Minibinder variants against the Lj965 prophage protein

The target is the Lj965 prophage protein from Lachnospiraceae.

Target sequence: MHITSRADDTGRRCINILTQEEAEILLKALKESLVNFISIPDNGTNLDFKVKSNQPLEMFTINLYKGNIGKKYNIEARISKNNVRLLALHINATNKHYNPPELGGDLITGSHWHIYREGFNLAFAYPAKDIADKDFCENTLAFFREFNIIEVPKLSSQIDLLG

Starting binder sequence: MTLPAMEADLRQRLDYVLDFERKQKAFAKSGDPIDQRNARKLKVRVARKMRELAAGFEELERLQRAAQ

Folding the sequences together gives this model.
């Protein structure tokens, strides 16, 4: 029997740890936003909103974070009830990221995705080749497409505020 | 909303739905039963959204003519 140690767990087995099949089902599930509008965050700010799937029935929290410095922008999706993260997109990341050795140990720099891998949470990353030069709204919609959100909120922009 | 902004919004929404149409076709070709169920659901949802977009473009055209 192989039991993976979780150094940061404090004595309670988490029944919400996903198998790879469970994660794939949730990643593929068709989702819809529970809000009609969101504002693109200002530098150094966050925005959360909820999306849901019906098959399976599940609630997700989408977080958008715009960095203070440069053009950093992070988007992530997590299961609302247990905070398990499934997918993230980090745009213009300046940190070096090393994948776990078990998953190839690659060094990932620049804009990149993170995706859930059983036993590794969101530690696995890969380059975001198609994202590199898109604007903030296009990058946000790219994330929504990847997370299968077919009913998306309208995104306000600087142009909408001027118009 | 200005009429040029309305047009841009509709075109962006159309591009988005077309991506899901491509996903629907890819799921339909998969041997995985979960993908087959997702393809059937996407087909219904994509068709509805295409109808809504068609109505939106018709309304845009009407408003553009009225603004002349």
């Amino acid at each position: 029997m192989h039991i993976t140690s979780r150094a940061d767990d404090t004595g309670r087995r988490c029944i919400n740890i996903l198998t790879q099949e469970e994660a794939e089902i949730l990643l593929k599930a068709l989702k819809e936003s529970l809000v009609n509008f969101i504002s693109i965050p200002d530098n150094g700010t966050n925005l959360d909103f909820k999306v849901k799937s019906n098959q399976p029935l599940e609630m997700f929290t989408i977080n958008l974070y715009k960095g203070n410095i440069g053009k950093k922008y992070n988007i992530e999706a997590r299961i609302s009830k247990n905070n398990v993260r499934l997918l993230a997109l980090h745009i213009n990341a300046t940190n070096k990221h090393y994948n776990p050795p078990e998953l190839g140990g690659d060094l990932i720099t620049g804009s990149h995705w993170h995706i859930y891998r059983e036993g590794f949470n969101l530690a696995f990353a890969y380059p975001a080749k198609d994202i590199a030069d898109k604007d903030f709204c296009e990058n946000t919609l790219a994330f929504f497409r990847e997370f299968n959100i077919i009913e998306v909120p309208k995104l306000s922009s600087q142009i909408d505020l001027l118009g | 909303m200005t009429l040029p902004a309305m047009e841009a919004d509709l075109r962006q929404r159309l591009d988005y739905v077309l991506d899901f149409e491509r996903k629907q076709k890819a799921f339909a070709k998969s041997g995985d039963p979960i993908d087959q169920r997702n393809a059937r659901k996407l087909k219904v949802r994509v068709a509805r959204k295409m109808r809504e977009l068609a109505a939106g473009f018709e309304e845009l055209e009407r408003l553009q003519r009225a603004a002349q």

All structures here were computed, and every verdict on binding is a prediction drawn from them rather than a measurement.

1. Tyr16→Gly in the binder's first helix was predicted to weaken binding relative to the starting design, which remained the template (the best design so far). The tyrosine had packed against target Leu141, Phe144, Arg145, Ile150 and Val152 and hydrogen-bonded to the backbone of Arg145 and Ile149. Glycine only grazed Arg145. New hydrogen bonds from binder Asn38 and Lys49 to the target backbone apparently could not make up for the missing ring.

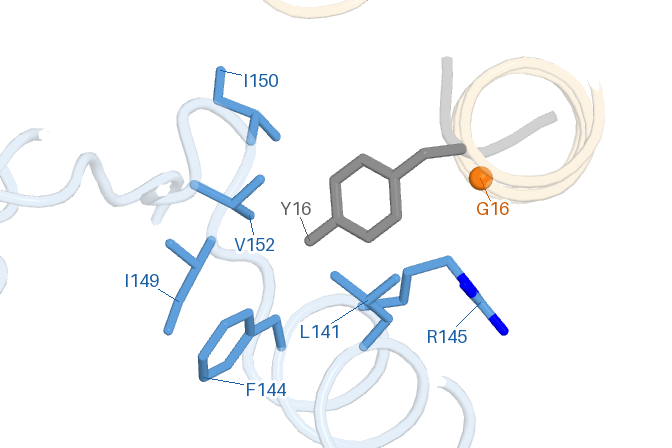
Tyr16→Gly beside target Leu141, Phe144, Arg145, Ile149, Ile150 and Val152, with the old side chain gray, the new one orange and target residues blue. Throughout, dashed lines are the polar contacts of just the one model drawn; some don't hold up in repeat predictions, and the text doesn't count them.

2. Lys23→Asn, also in the first helix, was predicted to be strongly deleterious. The lysine had hydrogen-bonded to target Asn148 and the backbone of Arg145, whereas the variant could not be placed reliably on the target. Asparagine can donate hydrogen bonds too, but it is uncharged and probably too short to reach these partners.

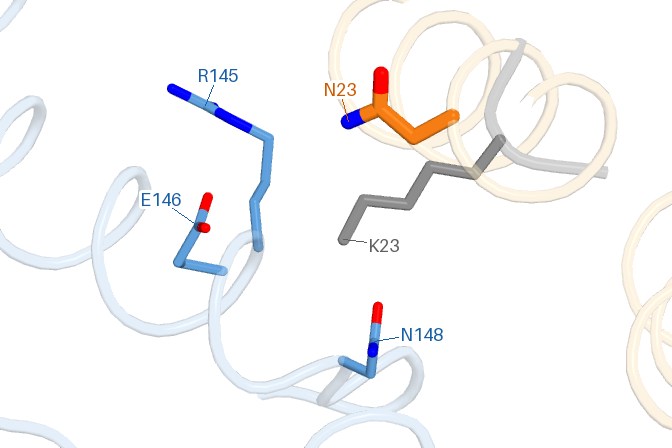
Lys23→Asn laid onto the earlier design's pose, with target Arg145, Glu146 and Asn148.

3. Lys41→Gln in the second helix gave a better predicted binder and became the template. Both side chains packed against target Gln55 and hydrogen-bonded to it, so the contacts did not explain the gain. A neutral amide, able to both donate and accept hydrogen bonds, may simply have suited this uncharged partner better.

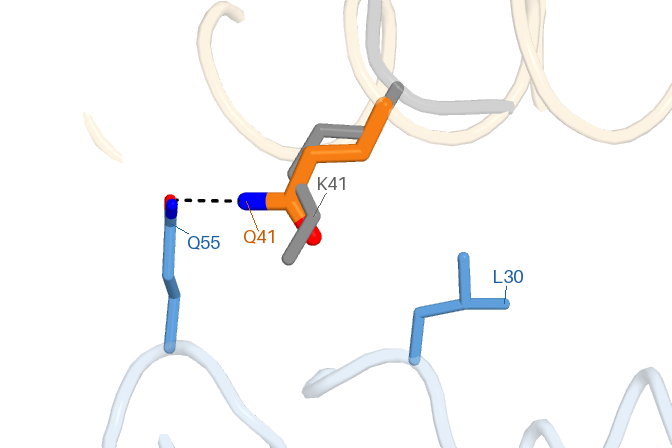
Lys41→Gln with target Leu30 and Gln55.

4. Arg45→Ser in the second helix was predicted to be neutral, and the template stayed. The arginine had formed salt bridges with target Glu32 and Glu151 and packed on Ile150, while serine merely brushed Leu30 and Ile150. These bridges seemed to contribute little, as is common when charged groups can interact with water instead.

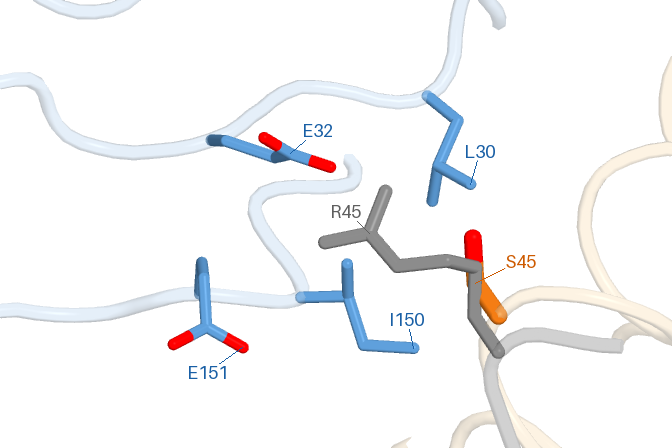
Arg45→Ser with target Leu30, Glu32, Ile150 and Glu151.

5. Tyr16→Leu was predicted to weaken binding greatly. Leucine still packed against target Arg145 and Val152, but lost Leu141, Ile150 and the hydrogen bonds to the backbone. Together with the glycine variant, this suggested that the site needed tyrosine's reach and hydroxyl group as well as its hydrophobic surface. The contacts did not show why leucine cost more than glycine had.

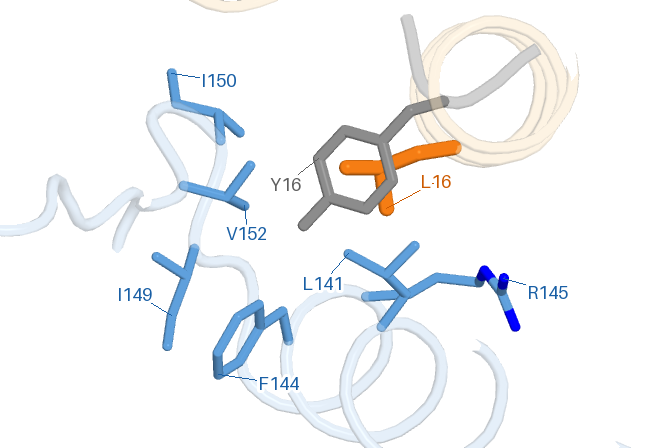
Tyr16→Leu with target Leu141, Phe144, Arg145, Ile149, Ile150 and Val152.

6. Asp19→Gln/Phe20→Leu/Phe27→Leu, all in the first helix, produced a poorer predicted binder. At position 19, a hydrogen bond replaced the salt bridge to target Arg145. Leu20 retained Ile150 but lost the packing that phenylalanine had made with Arg145, Asn148 and Ile149. Leu27 no longer reached target Lys28. Each mutation gave something up, so the loss could not be assigned to any one of them.

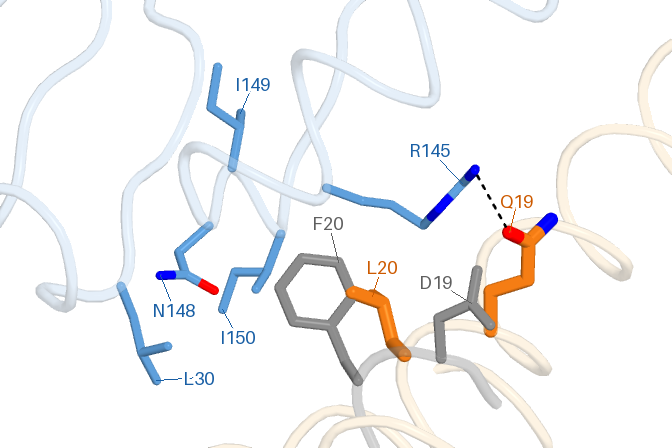
Phe20→Leu and Asp19→Gln with target Leu30, Arg145, Asn148, Ile149 and Ile150.

7. Arg45→Val left predicted binding about the same and was not kept. Valine preserved the packing on target Ile150 but could not form salt bridges with Glu32 or Glu151. Like serine, it indicated that a positive charge was dispensable here.

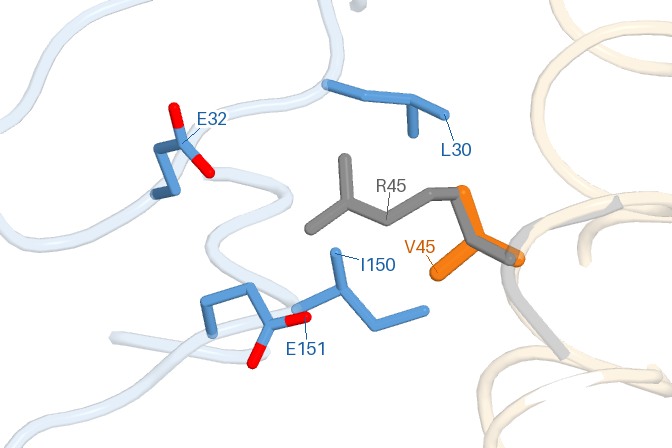
Arg45→Val with target Leu30, Glu32, Ile150 and Glu151.

8. Phe20→Met was predicted to be neutral, leaving the template in place. Methionine packed on target Arg145 and Ile150 but gave up Asn148 and Ile149. Other contacts shifted: binder Tyr16 traded Ile150 for Phe144, and binder Leu42 picked up Ile150. A long, flexible hydrophobic side chain could apparently stand in for the ring, perhaps helped by this repacking.

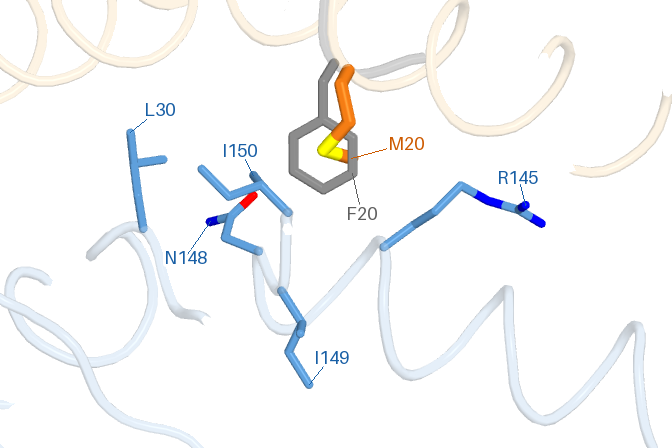
Phe20→Met with target Leu30, Arg145, Asn148, Ile149 and Ile150.

9. Phe27→Trp was predicted to strengthen binding, and this variant became the template. Phenylalanine had packed only against target Lys28, and tryptophan kept that contact while also reaching Asn148. The larger ring probably helped by covering more surface, spanning two stretches of the target that lie far apart in sequence.

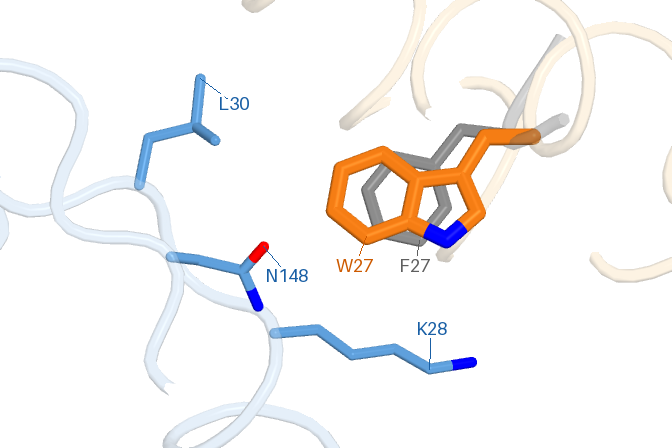
Phe27→Trp with target Lys28, Leu30 and Asn148.

10. Arg45→Lys made no appreciable difference to predicted binding, so the template kept its arginine. That residue had packed on target Ile150 and formed a salt bridge with Glu151. Lysine dropped the bridge and lay against Leu30 and Ile150, a reminder that its hydrocarbon stem can serve as a packing surface.

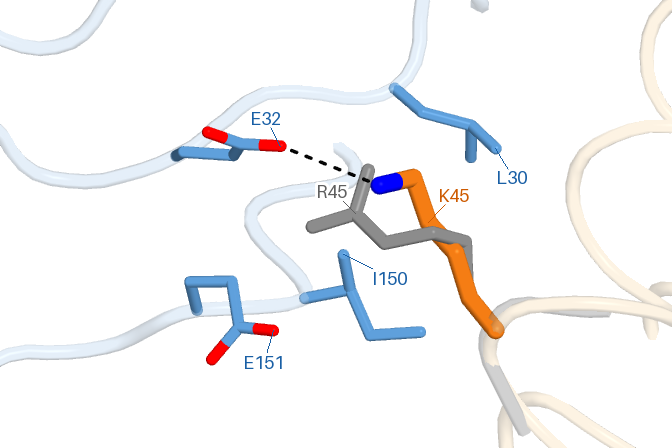
Arg45→Lys with target Leu30, Glu32, Ile150 and Glu151.

11. Phe20→Trp/Leu42→Glu/Arg48→Lys was predicted to be deleterious. Trp20 packed on target Asn148 and Ile150 but lost Arg145 and Ile149. In the second helix, Glu42 touched Ile150 in place of Leu30, and Lys48 lost the arginine's salt bridge to Glu151. Binder Tyr16 also lost its hydrogen bond to the backbone of target Arg145. An oversized ring or a charge against hydrophobic surface could have been responsible, but neither was tested alone.

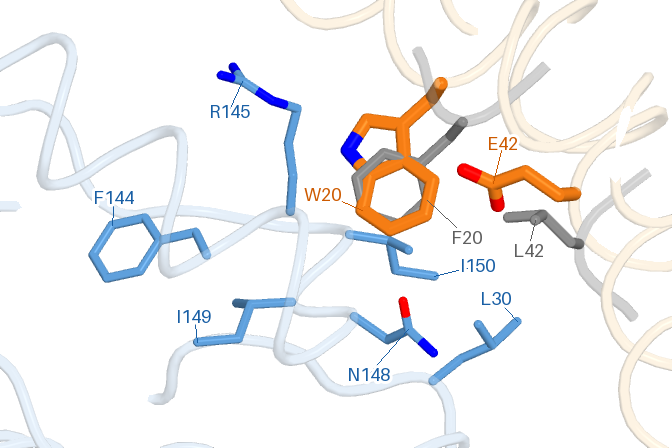
Phe20→Trp and Leu42→Glu with target Leu30, Phe144, Arg145, Asn148, Ile149 and Ile150.

12. Tyr16→Ala/Phe20→Tyr/Asp35→Asn gave a much poorer predicted binder, for which no trustworthy bound structure emerged. The mutations removed the Tyr16 ring and hydroxyl, added a polar group where Phe20 had packed, and neutralized Asp35, which had formed a salt bridge with target Lys28 while sitting near the like-charged Glu24. Earlier variants made the loss of Tyr16 a likely contributor, although the effects could not be separated.

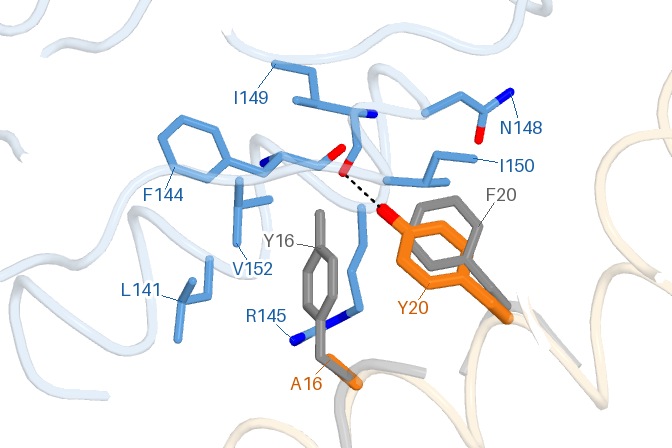
Phe20→Tyr and Tyr16→Ala with target Leu141, Phe144, Arg145, Asn148, Ile149, Ile150 and Val152.

13. Arg13→Gln/Arg37→Phe/Arg45→Lys was predicted to be beneficial, and all three mutations entered the template. In the second helix, Phe37 packed against target Gln55, which the arginine had only grazed, and Lys45 again exchanged the Glu151 bridge for packing on Leu30. In the first helix, Gln13 came lightly into contact with target Lys154, and binder Asp9 gained a salt bridge to that lysine, perhaps freed by removal of the nearby arginine. Since Arg45→Lys alone had been neutral, the gain probably involved position 13, position 37 or both.

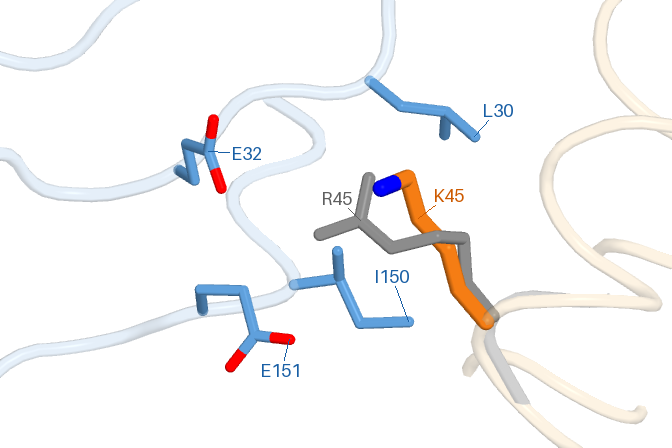
Arg45→Lys with target Leu30, Glu32, Ile150 and Glu151.

14. Lys23→Tyr/Asn38→Leu/Lys45→Gly was predicted to weaken binding severely. Tyr23 lost the hydrogen bonds to target Asn148 and the Arg145 backbone, making only glancing contact with Arg145 and Glu146. Leu38 packed on target Lys28, which asparagine had just brushed, while Gly45 gave up most of the packing on Leu30 and Ile150. The earlier asparagine variant at position 23 pointed to the loss of Lys23 as a cause, though glycine may also have destabilized the second helix.

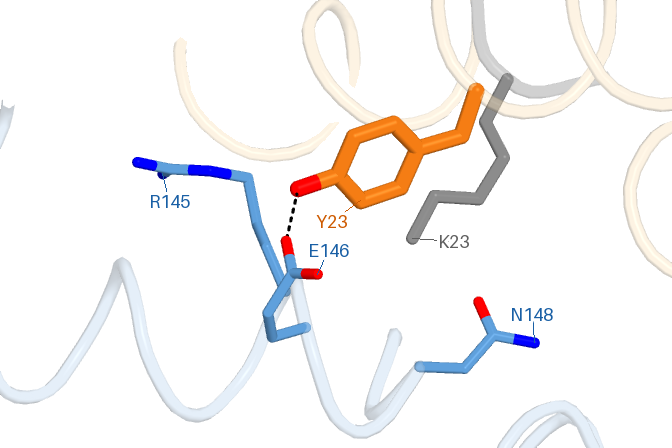
Lys23→Tyr with target Arg145, Glu146 and Asn148.

15. Asp9→Glu in the first helix was predicted to be neutral and was not carried forward. Despite keeping the charge, the longer side chain lost the salt bridge and made only faint contact with target Lys154. The bridge therefore seemed to matter little, which also made it a doubtful explanation for the gain in variant 13.

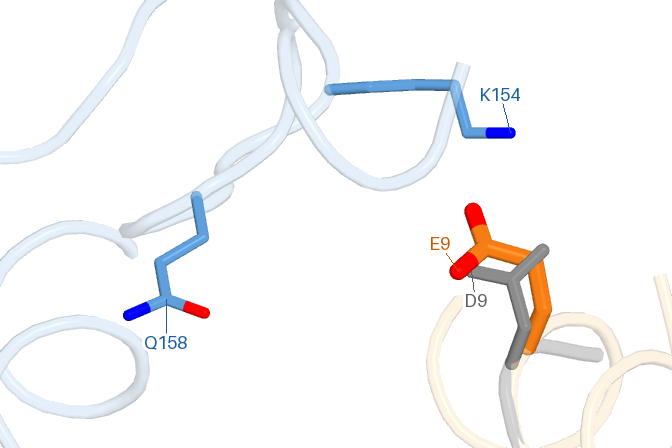
Asp9→Glu with target Lys154 and Gln158.

16. Val46→Arg in the second helix yielded a poorer predicted binder. Neither side chain did more than graze target Ile150, so direct contact did not explain the result. Elsewhere, binder Phe20 lost target Ile149, binder Asp32 lost its salt bridge to target Lys28, and binder Ile34 lost target Glu24. The long, charged side chain may have disturbed how the helices sat on the target.

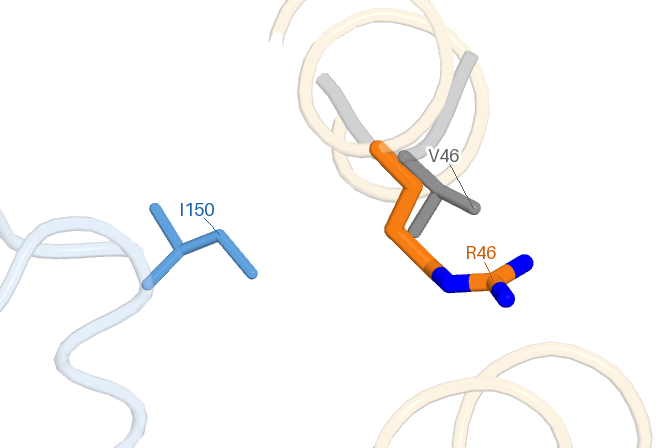
Val46→Arg with target Ile150.

17. Asp35→Trp in the second helix was predicted to be strongly deleterious. Tryptophan packed against target Glu24 and Lys28 and removed a like-charge pairing with Glu24, but sacrificed the salt bridge to Lys28. Binder Tyr16 also lost target Ile150, and binder Ile34 lost Glu24. The missing charge, the added bulk or both could have outweighed the new packing.

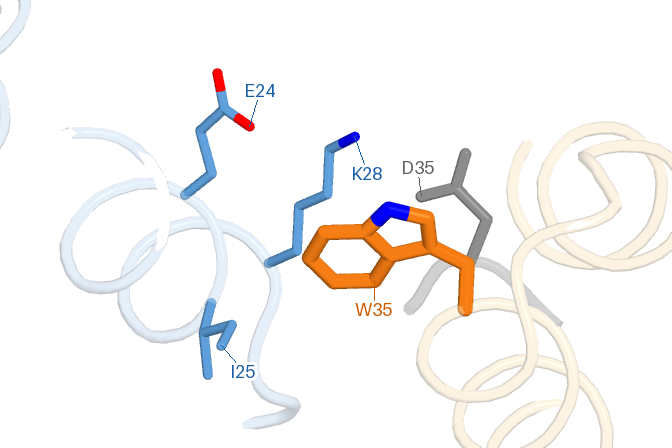
Asp35→Trp with target Glu24, Ile25 and Lys28.

The best design overall was variant 13, which carried Arg13→Gln/Phe27→Trp/Arg37→Phe/Lys41→Gln/Arg45→Lys relative to the start. It was a far better predicted binder than the starting design, with a confidently modelled interface.

Final binder sequence: MTLPAMEADLRQQLDYVLDFERKQKAWAKSGDPIDQFNARQLKVKVARKMRELAAGFEELERLQRAAQ

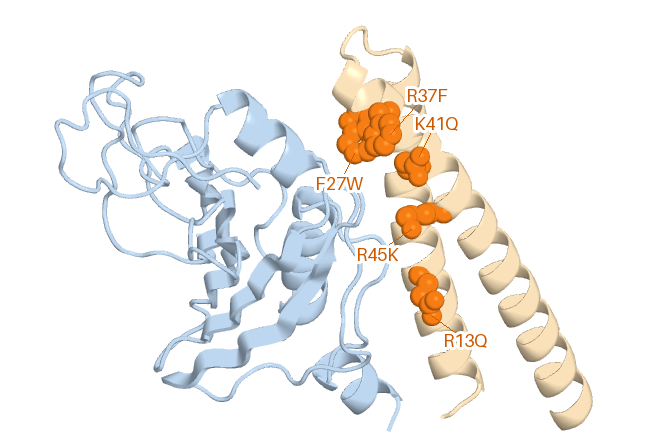
The final complex, with the target pale blue, the binder pale orange and side chains that differ from the start shown as orange spheres.

The predictions favored a binder anchored by its first helix on the target surface from Leu141 to Val152. Binder position 16 called for tyrosine, combining broad packing with hydrogen bonds to the target backbone, and position 23 for lysine, reaching target Asn148 and the Arg145 backbone. Between them, position 20 suited phenylalanine or methionine against target Ile150, while Asp19 paired with target Arg145, although that aspartate was never changed alone. Position 27 favored tryptophan, which in the final model lay against target Lys28, Leu30 and Asn148.

On the second helix, the predictions favored keeping Asp35 opposite target Lys28. They preferred glutamine to lysine at position 41, though its contact with target Gln55 did not persist in the final model. Phe37 packed there instead, but was supported only in combination with other mutations. Position 45 accepted serine, valine, lysine or arginine, and position 9 either acidic residue, so their salt bridges appeared optional. The changes to avoid were a smaller, nonaromatic residue at 16, loss of the lysine at 23, tryptophan at 35 and arginine at 46.